Mutating a minibinder against a TetR/AcrR family transcriptional regulator

The target was a TetR/AcrR family transcriptional regulator with this sequence: MRSVADDLTTRARIRDAAIVLFGRDGFSRATIRSVAAQAGVSPGLVIHHFGSKAALREACDQHVLRQTAGQGKEKADPEATRLLIQDYLDHPDHYASEITYIRRTLSDESEAGDAFFDAVVSQTEDILRSGIQAGTIRDVDDLRAVAVVIASNSLSLLMLGRHASRALGAPVTGPHGIGPEMLRKLTLPALDIYTHGLYADTRFLDAAREVLQTRKPEGSMPREPRNSRPGVA

The starting minibinder had this sequence: MSKEEIKELARRAMYVAERAPELFNRSKSSKNRFIAARIERSSSRGTIAIEDGRATPEQMEAFEEYLERAEKELEEIEEKLR

The predicted pose of the binder on its target:
């Protein structure tokens, strides 16, 4: 007779196997039978625990999002920042399956990929909102647009890790070239840019505002953006 | 550790691995969400490793000590949510 704990372990095995196979083969090509074989269970047991391949995909998405939700945490909470940096430096391989899954999901250009990216943006937006409320992140005009920028930058390194490592002169190690030395080299420069910005003054921002204001769609405000500090330089 | 003690450790660890996502979803604290996510991963993978026979006796004792700390961390997170 199977206990409750045995059922929970079996469910976790199936989900973990699915993350590996969906990442490796893509959602369309991976099958319930192949997931079952990878997990060491019958296909019927996969259906018992999840109901369908689509429901299994959703469980994988939720798990992966929880495991990678810390990608923007360093901007909202300094203690979370310390823990995240330490974890990545100590255990870069802990995220290998999740990174492969994310890369595949975003590359497939599907409704599921769209939903996954939207979930990453929503998580990033929530993290930034919490930081603004706590006073660790300054207020911004278009929080969702900023969240898209942040999420896109974070996700780009998952796609470009090998290239970033090579360009930094770091060993190409870890999942998809995302190794500890690459992370050591990028962490402080990235935080410095988020903390201080890169440009010495507002000239580039002002030039962009001038162009975008003269080309605004009908009904847009013609005045300066709602950001209260556009010229502090 | 006897076979029955190993099964009890695995059962206990899997309950921890299932509770952690619940607390993750309820928490708005980035620190607490990170802690809960780590506990989910470590507890689940540790349980599977033990049930597959891939853990040495020393690793199982270390895992039990880890699990005691993880349980306390989840309790602290839950307390803050009340």
């Amino acid at each position: 007779m199977r206990s409750v704990a045995d059922d929970l372990t079996t469910r976790a095995r199936i989900r973990d196997a699915a993350i590996v196979l969906f990442g490796r083969d893509g959602f369309s090509r991976a099958t319930i039978r192949s997931v079952a074989a990878q997990a060491g269970v019958s296909p019927g047991l996969v259906i018992h625990h999840f109901g369908s391949k689509a429901a299994l995909r959703e469980a994988c998405d939720q798990h992966v999002l929880r495991q990678t939700a810390g990608q923007g945490k360093e901007k909202a909470d300094p203690e979370a920042t310390r823990l995240l940096i330490q974890d990545y430096l100590d255990h870069p391989d802990h995220y290998a399956s999740e990174i492969t899954y994310i890369r595949r999901t975003l590359s497939d250009e599907s409704e599921a990929g769209d939903a996954f990216f939207d979930a990453v943006v929503s998580q990033t937006e929530d993290i930034l909102r919490s930081g603004i409320q706590a006073g660790t992140i300054r207020d911004v005009d278009d929080l969702r647009a900023v969240a898209v920028v942040i999420a896109s930058n974070s996700l780009s390194l998952l796609m470009l890790g090998r290239h970033a490592s090579r360009a930094l002169g770091a060993p190409v190690t870890g999942p998809h070239g995302i190794g500890p030395e690459m992370l050591r080299k990028l962490t402080l420069p990235a935080l410095d840019i988020y903390t201080h910005g890169l440009y010495a003054d507002t000239r580039f921002l002002d030039a962009a505002r001038e162009v975008l204001q003269t080309r605004k769609p009908e009904g847009s405000m013609p005045r300066e953006p709602r950001n209260s500090r556009p010229g502090v330089a | 550790m006897s076979k029955e003690e190993i099964k009890e450790l695995a059962r206990r660890a899997m309950y921890v691995a299932e509770r952690a996502p619940e607390l993750f979803n309820r928490s708005k604290s980035s620190k607490n969400r990170f802690i809960a996510a780590r506990i989910e991963r470590s507890s689940s993978r540790g349980t599977i490793a033990i049930e597959d026979g891939r853990a040495t006796p020393e690793q199982m004792e270390a895992f039990e000590e880890y699990l005691e700390r993880a349980e306390k961390e989840l309790e602290e997170i839950e307390e803050k949510l009340r």

All structures and binding effects described here were computed rather than measured.

The first variant carried S30->G, in the binder's second helix, and ranked higher than the start. Serine had rested against target K73 and made a backbone hydrogen bond to it, whereas glycine made a backbone hydrogen bond to target D77. Having no side chain, glycine may have let this part of the helix settle more comfortably. The variant became the working design.

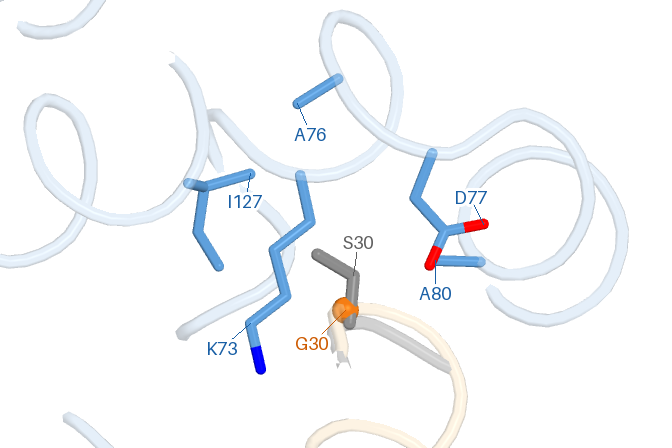
S30->G is shown near target K73 and D77, with the old side chain in gray, the new one in orange and target residues in blue. In every panel, a dashed line is a polar contact in that particular model; the text goes by what most predictions agree on, which may be fewer bonds.

Combining G30->K/E40->S/R41->K, all in the second helix, gave a far poorer predicted binder. In the working design, binder E40 formed salt bridges with target R15 and R66 and hydrogen bonds with target H63 and Q67. Binder R41 paired with target D87, lay against target Q67, H94 and Y95, and hydrogen-bonded to that tyrosine. The variant could not be placed reliably on the target, so its contacts were unknown. Serine seemed too short and uncharged to replace E40, but any of the mutations could have contributed, and none was kept.

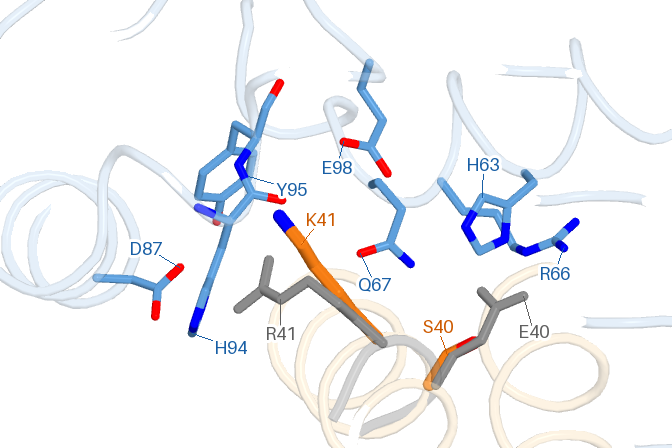
R41->K and E40->S are shown near target H63, R66, D87 and Y95, with the variant laid onto the working design's pose.

With F34->R, in the second helix, the design ranked far lower. Phenylalanine had nestled against target L83, L84 and D87. Arginine still reached the leucines and added hydrogen bonds to target Y95 and the backbone of target Q67, while binder R41 also gained a bond to that glutamine. Extra hydrogen bonds need not help: here they probably failed to repay the cost of putting a charge against a hydrophobic patch. F34 stayed.

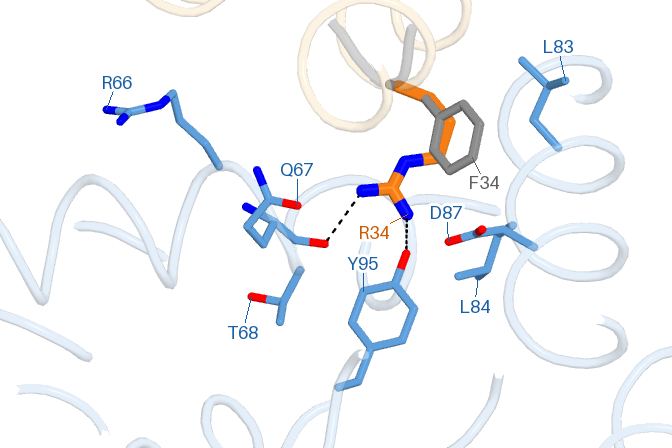
F34->R is shown with target Q67, L83, L84, D87 and Y95.

R41->N, further along the same helix, was predicted to diminish binding. Asparagine touched only target Q67, giving up the salt bridge to target D87 and the contacts with target H94 and Y95. The site appeared to need arginine's reach and positive charge, and the working design retained it.

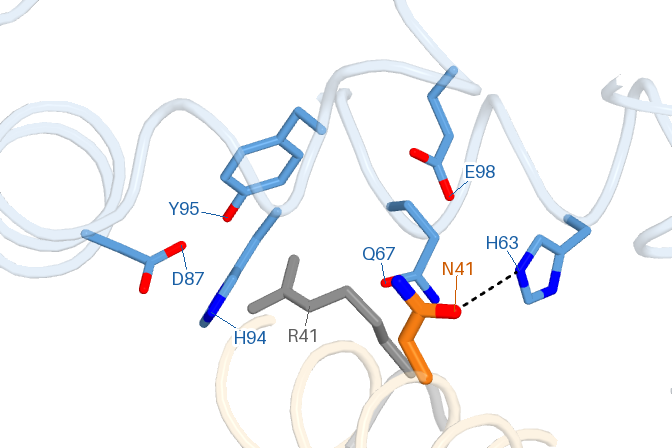
R41->N is shown among target Q67, D87, H94 and Y95.

The pair F24->I/E51->M was predicted to bind worse. In the first helix, binder F24 had leaned on target R66, which isoleucine only grazed. In the second, methionine preserved the contact of binder E51 with target T9 and removed a close approach to the like charge of target D6, but forfeited a salt bridge to target R13. Binder R33 also no longer sat close to the positive target K73. The lost packing and charge pairing may have outweighed the relief from repulsion, though the mutations were not tested apart. Both were dropped.

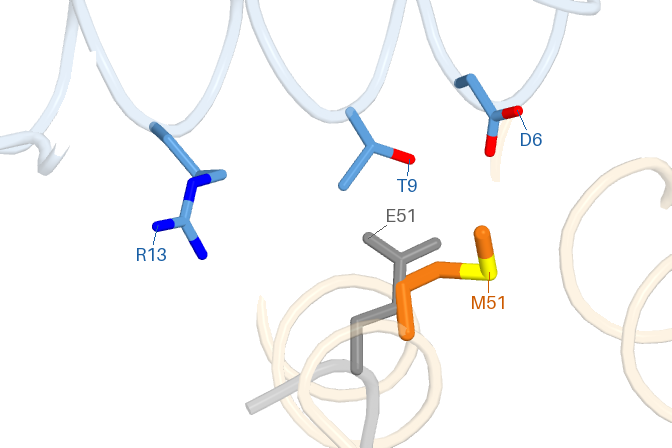
E51->M is shown beside target D6, T9 and R13.

Next came Y15->L/E40->Q, which ranked far lower than the working design. Binder Y15, in the first helix, had rested on target V4, while leucine merely brushed target L8. Glutamine at position 40 hydrogen-bonded to target H63, R66 and Q67, but lacked the salt bridges to target R15 and R66. Glutamine is nearly glutamate's shape without its charge, so the result suggested that the charge mattered, although the loss of the tyrosine could also have contributed. Neither mutation was carried forward.

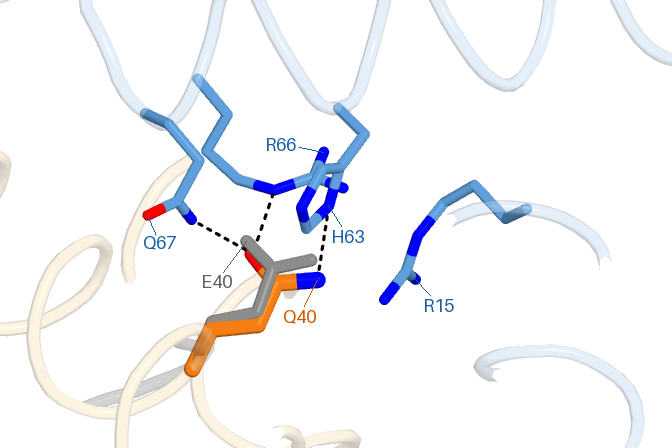
E40->Q is shown with target R15, H63, R66 and Q67.

D52->W, near the end of the second helix, made a much poorer predicted binder. Aspartate had formed a salt bridge with target R13, and tryptophan simply lay against that residue. An aromatic ring can stack well on arginine, but here it was apparently no substitute for a small, negatively charged partner. D52 remained.

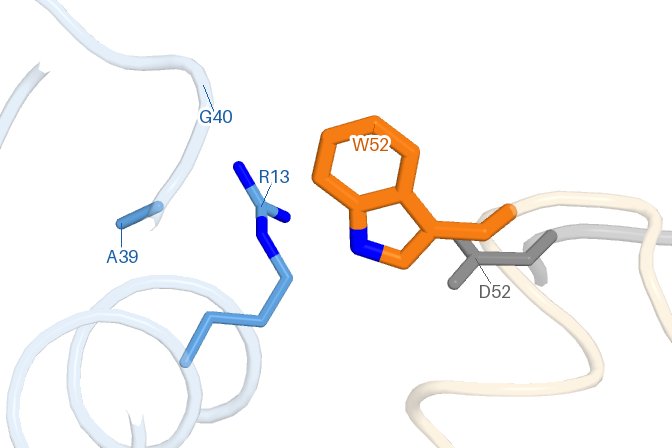
D52->W is shown near target R13, A39 and G40.

In the first helix, E18->R ranked lower and was set aside. Both glutamate and arginine touched target L8, so the contacts did not explain the difference. The reversal of charge was one possible cause.

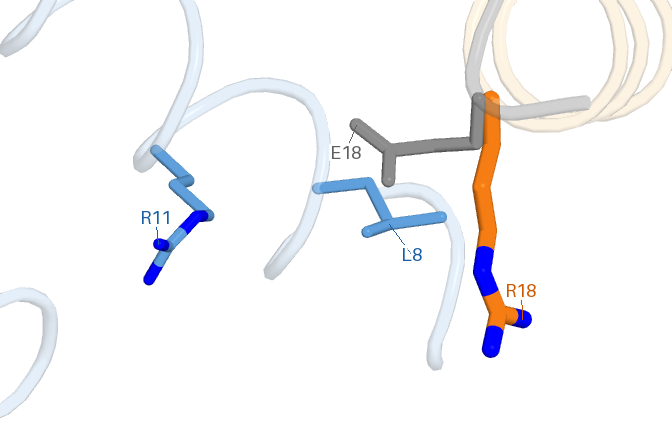
E18->R is shown beside target L8 and R11.

The variant E18->I/F34->R was predicted to bind far worse. Isoleucine maintained the contact with target L8. Arginine at position 34 sat against target A80, L83 and L84 and hydrogen-bonded to the backbone of target Q67, but lacked phenylalanine's contact with target D87. Since F34->R alone had already caused a large drop, it was the likelier cause, and the effect of isoleucine stayed unclear. The working design was unchanged.

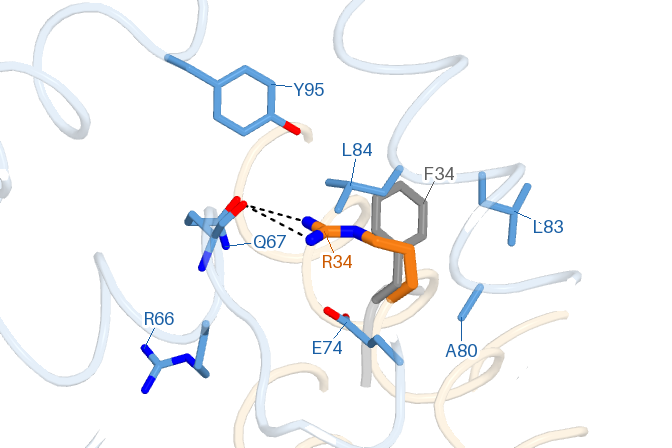
F34->R is shown with target Q67, A80, L83 and L84.

Together, the second-helix mutations K31->R/F34->Y/A37->T were predicted to diminish binding. Each new residue kept its predecessor's partners: target D77 and E79 for position 31, target L83, L84 and D87 for position 34, and target R66 and Q67 for position 37. The contacts therefore offered no clear explanation, and the set was discarded. Binder R41 gained a hydrogen bond to target Q67, as it had in several other lower-ranking variants, so that bond alone was no sign of progress.

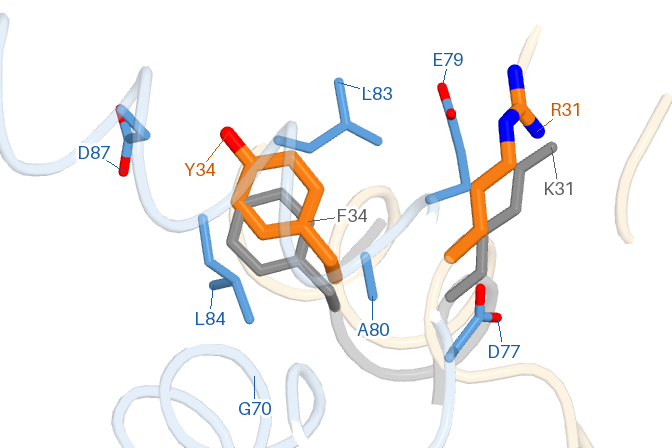
F34->Y and K31->R are shown near target D77, E79, L83, L84 and D87.

K31->H/R33->Q/R45->H, also in the second helix, yielded a poorer predicted binder. Histidine at position 31 kept the existing contacts and added target L83, and glutamine at position 33 replaced a like-charge approach to target K73 with a hydrogen bond. However, binder R45 had formed a salt bridge with target E98 and a hydrogen bond to the backbone of target H94, whereas histidine there only skimmed target D16. That loss plausibly outweighed the gains, though no variant isolated it. None of these mutations was kept.

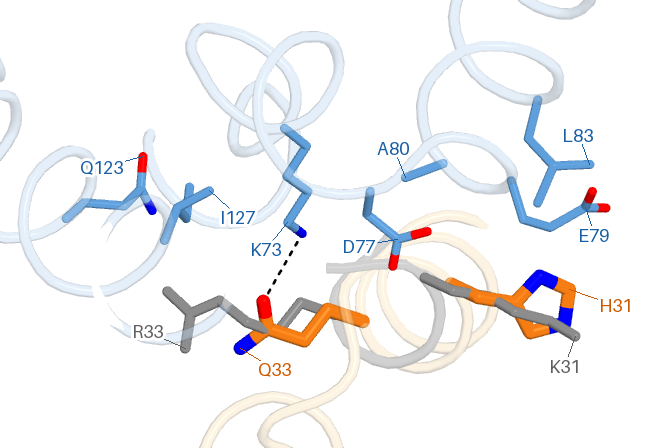
K31->H and R33->Q are shown with target K73, D77, E79 and L83.

The combination R11->H/K28->N/E73->A was predicted to boost binding. In the first helix, histidine retained the contact of binder R11 with target A5 and added a hydrogen bond to target D6. In the loop that followed, binder K28 had scarcely reached target I127 and S130, while asparagine made a hydrogen bond between its backbone and that of target K73. Binder position 73, in the third helix, had no lasting target contact before or after.

Neighbouring contacts shifted too. Binder N25 gained a backbone hydrogen bond to target K73, binder Y15 reached target A5, and binder R33 settled against target G72 and shed its like-charge approach to target K73. Meanwhile, binder R41 lost its hydrogen bond to target Y95, and binder E51 lost touch with target T9. A closer fit around the target loop may have helped, but no single mutation could be credited. All three entered the working design.

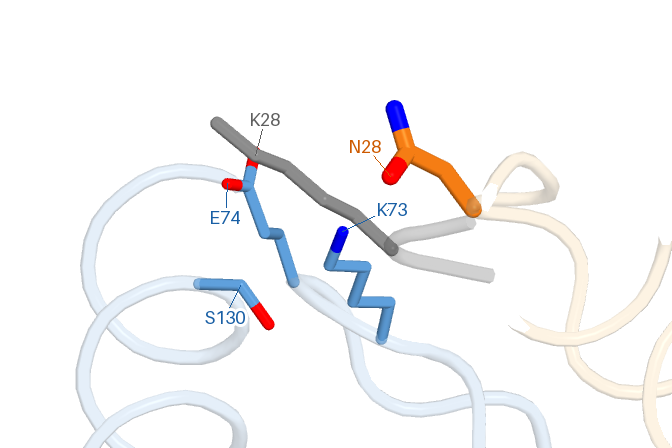
K28->N is shown near target K73, E74 and S130.

Against this new working design, E18->R/D52->S ranked far lower. Arginine again touched target L8, while serine lost the salt bridge to target R13 and found no stable partner. The bond from binder H11 to target D6 and the contact of binder Y15 with target A5 also disappeared. E18->R alone had cost less in the earlier design, so the larger drop, like that with D52->W, pointed to the value of aspartate at position 52. Both mutations were left behind.

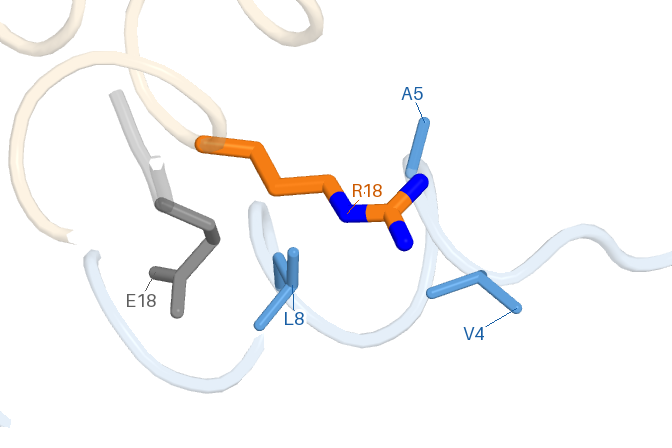
E18->R is shown with target V4, A5 and L8.

Q59->E/R82->Q left predicted binding about the same. Binder position 59 lay in the third helix and position 82 at the chain's end, and neither engaged the target steadily with either side chain. This probably explained why changing their charges mattered so little. The working design stayed as it was.

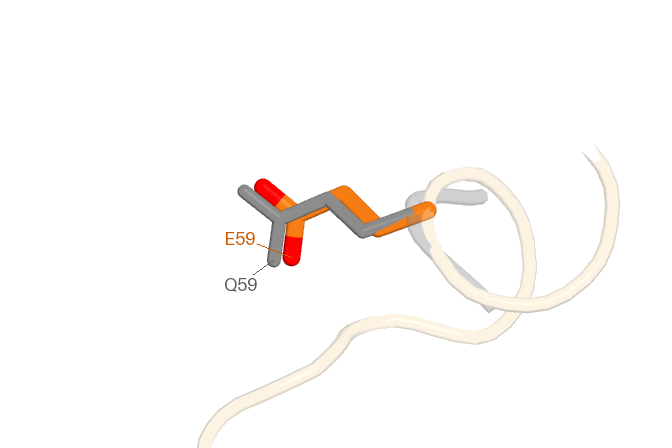
Q59->E is shown with no target residue close enough to be drawn.

With E18->D/M60->L, the design became a better predicted binder. Aspartate kept the negative charge and the contact with target L8 on a shorter side chain. Position 60, in the binder's third helix, made no persistent target contact as methionine or leucine. Binder E51 regained its contact with target T9, but otherwise the contacts explained little, and the effects of the two mutations could not be separated. Both were kept.

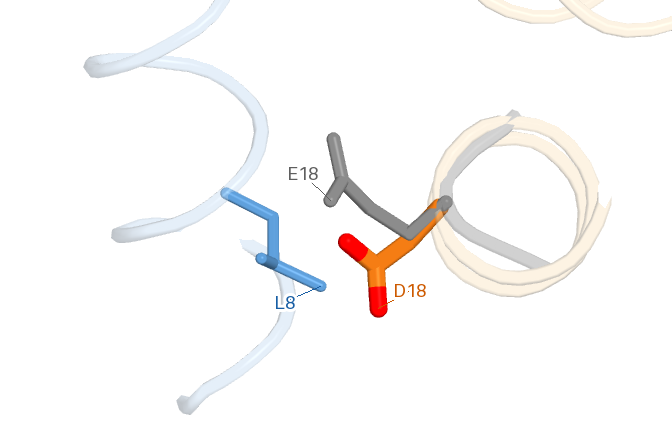
E18->D is shown beside target L8.

That variant was the best overall. It carried R11->H/E18->D/K28->N/S30->G/M60->L/E73->A and ranked far higher than the start, with a confidently predicted interface.

Its sequence was: MSKEEIKELAHRAMYVADRAPELFNRSNSGKNRFIAARIERSSSRGTIAIEDGRATPEQLEAFEEYLERAEKALEEIEEKLR

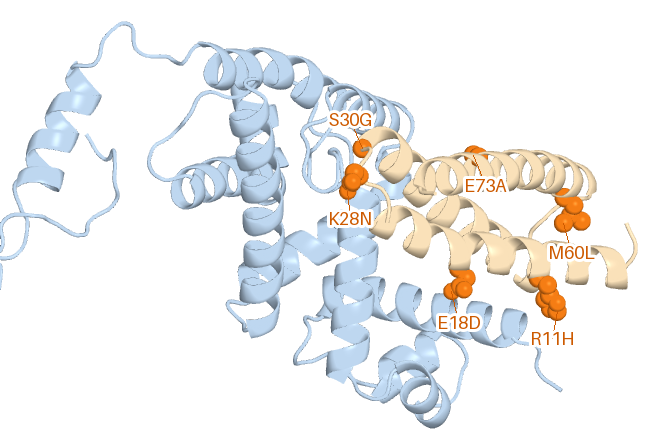
The whole final complex is shown with the target in pale blue, the binder in pale orange and the side chains that differ from the start as orange spheres.

For this target, the predictions favored a second helix with well-matched charges. On the acidic side, binder E40 faced target R15 and R66, and binder E51 and D52 faced target R13. On the basic side, binder R38 and R41 reached target D87, and binder R45 reached target E98. Phenylalanine at position 34 covered target L83 and L84. Single mutations supported F34, R41 and D52 most directly, whereas the evidence for E40, R45 and E51 came from combinations, and R38 was never varied.

Around that core, the predictions favored glycine at binder position 30 and, as parts of combinations, histidine at 11, aspartate at 18 and asparagine at 28. In the best design, binder N25, N28, G30 and K31 made backbone hydrogen bonds to the target loop bearing K73 and D77, while binder M14, Y15 and F24 supplied hydrophobic and aromatic packing. The predictions argued against arginine at binder positions 18 and 34, against removing the acids at 40 and 52, and against shortening the arginines at 41 and 45, even in variants that gained new hydrogen bonds.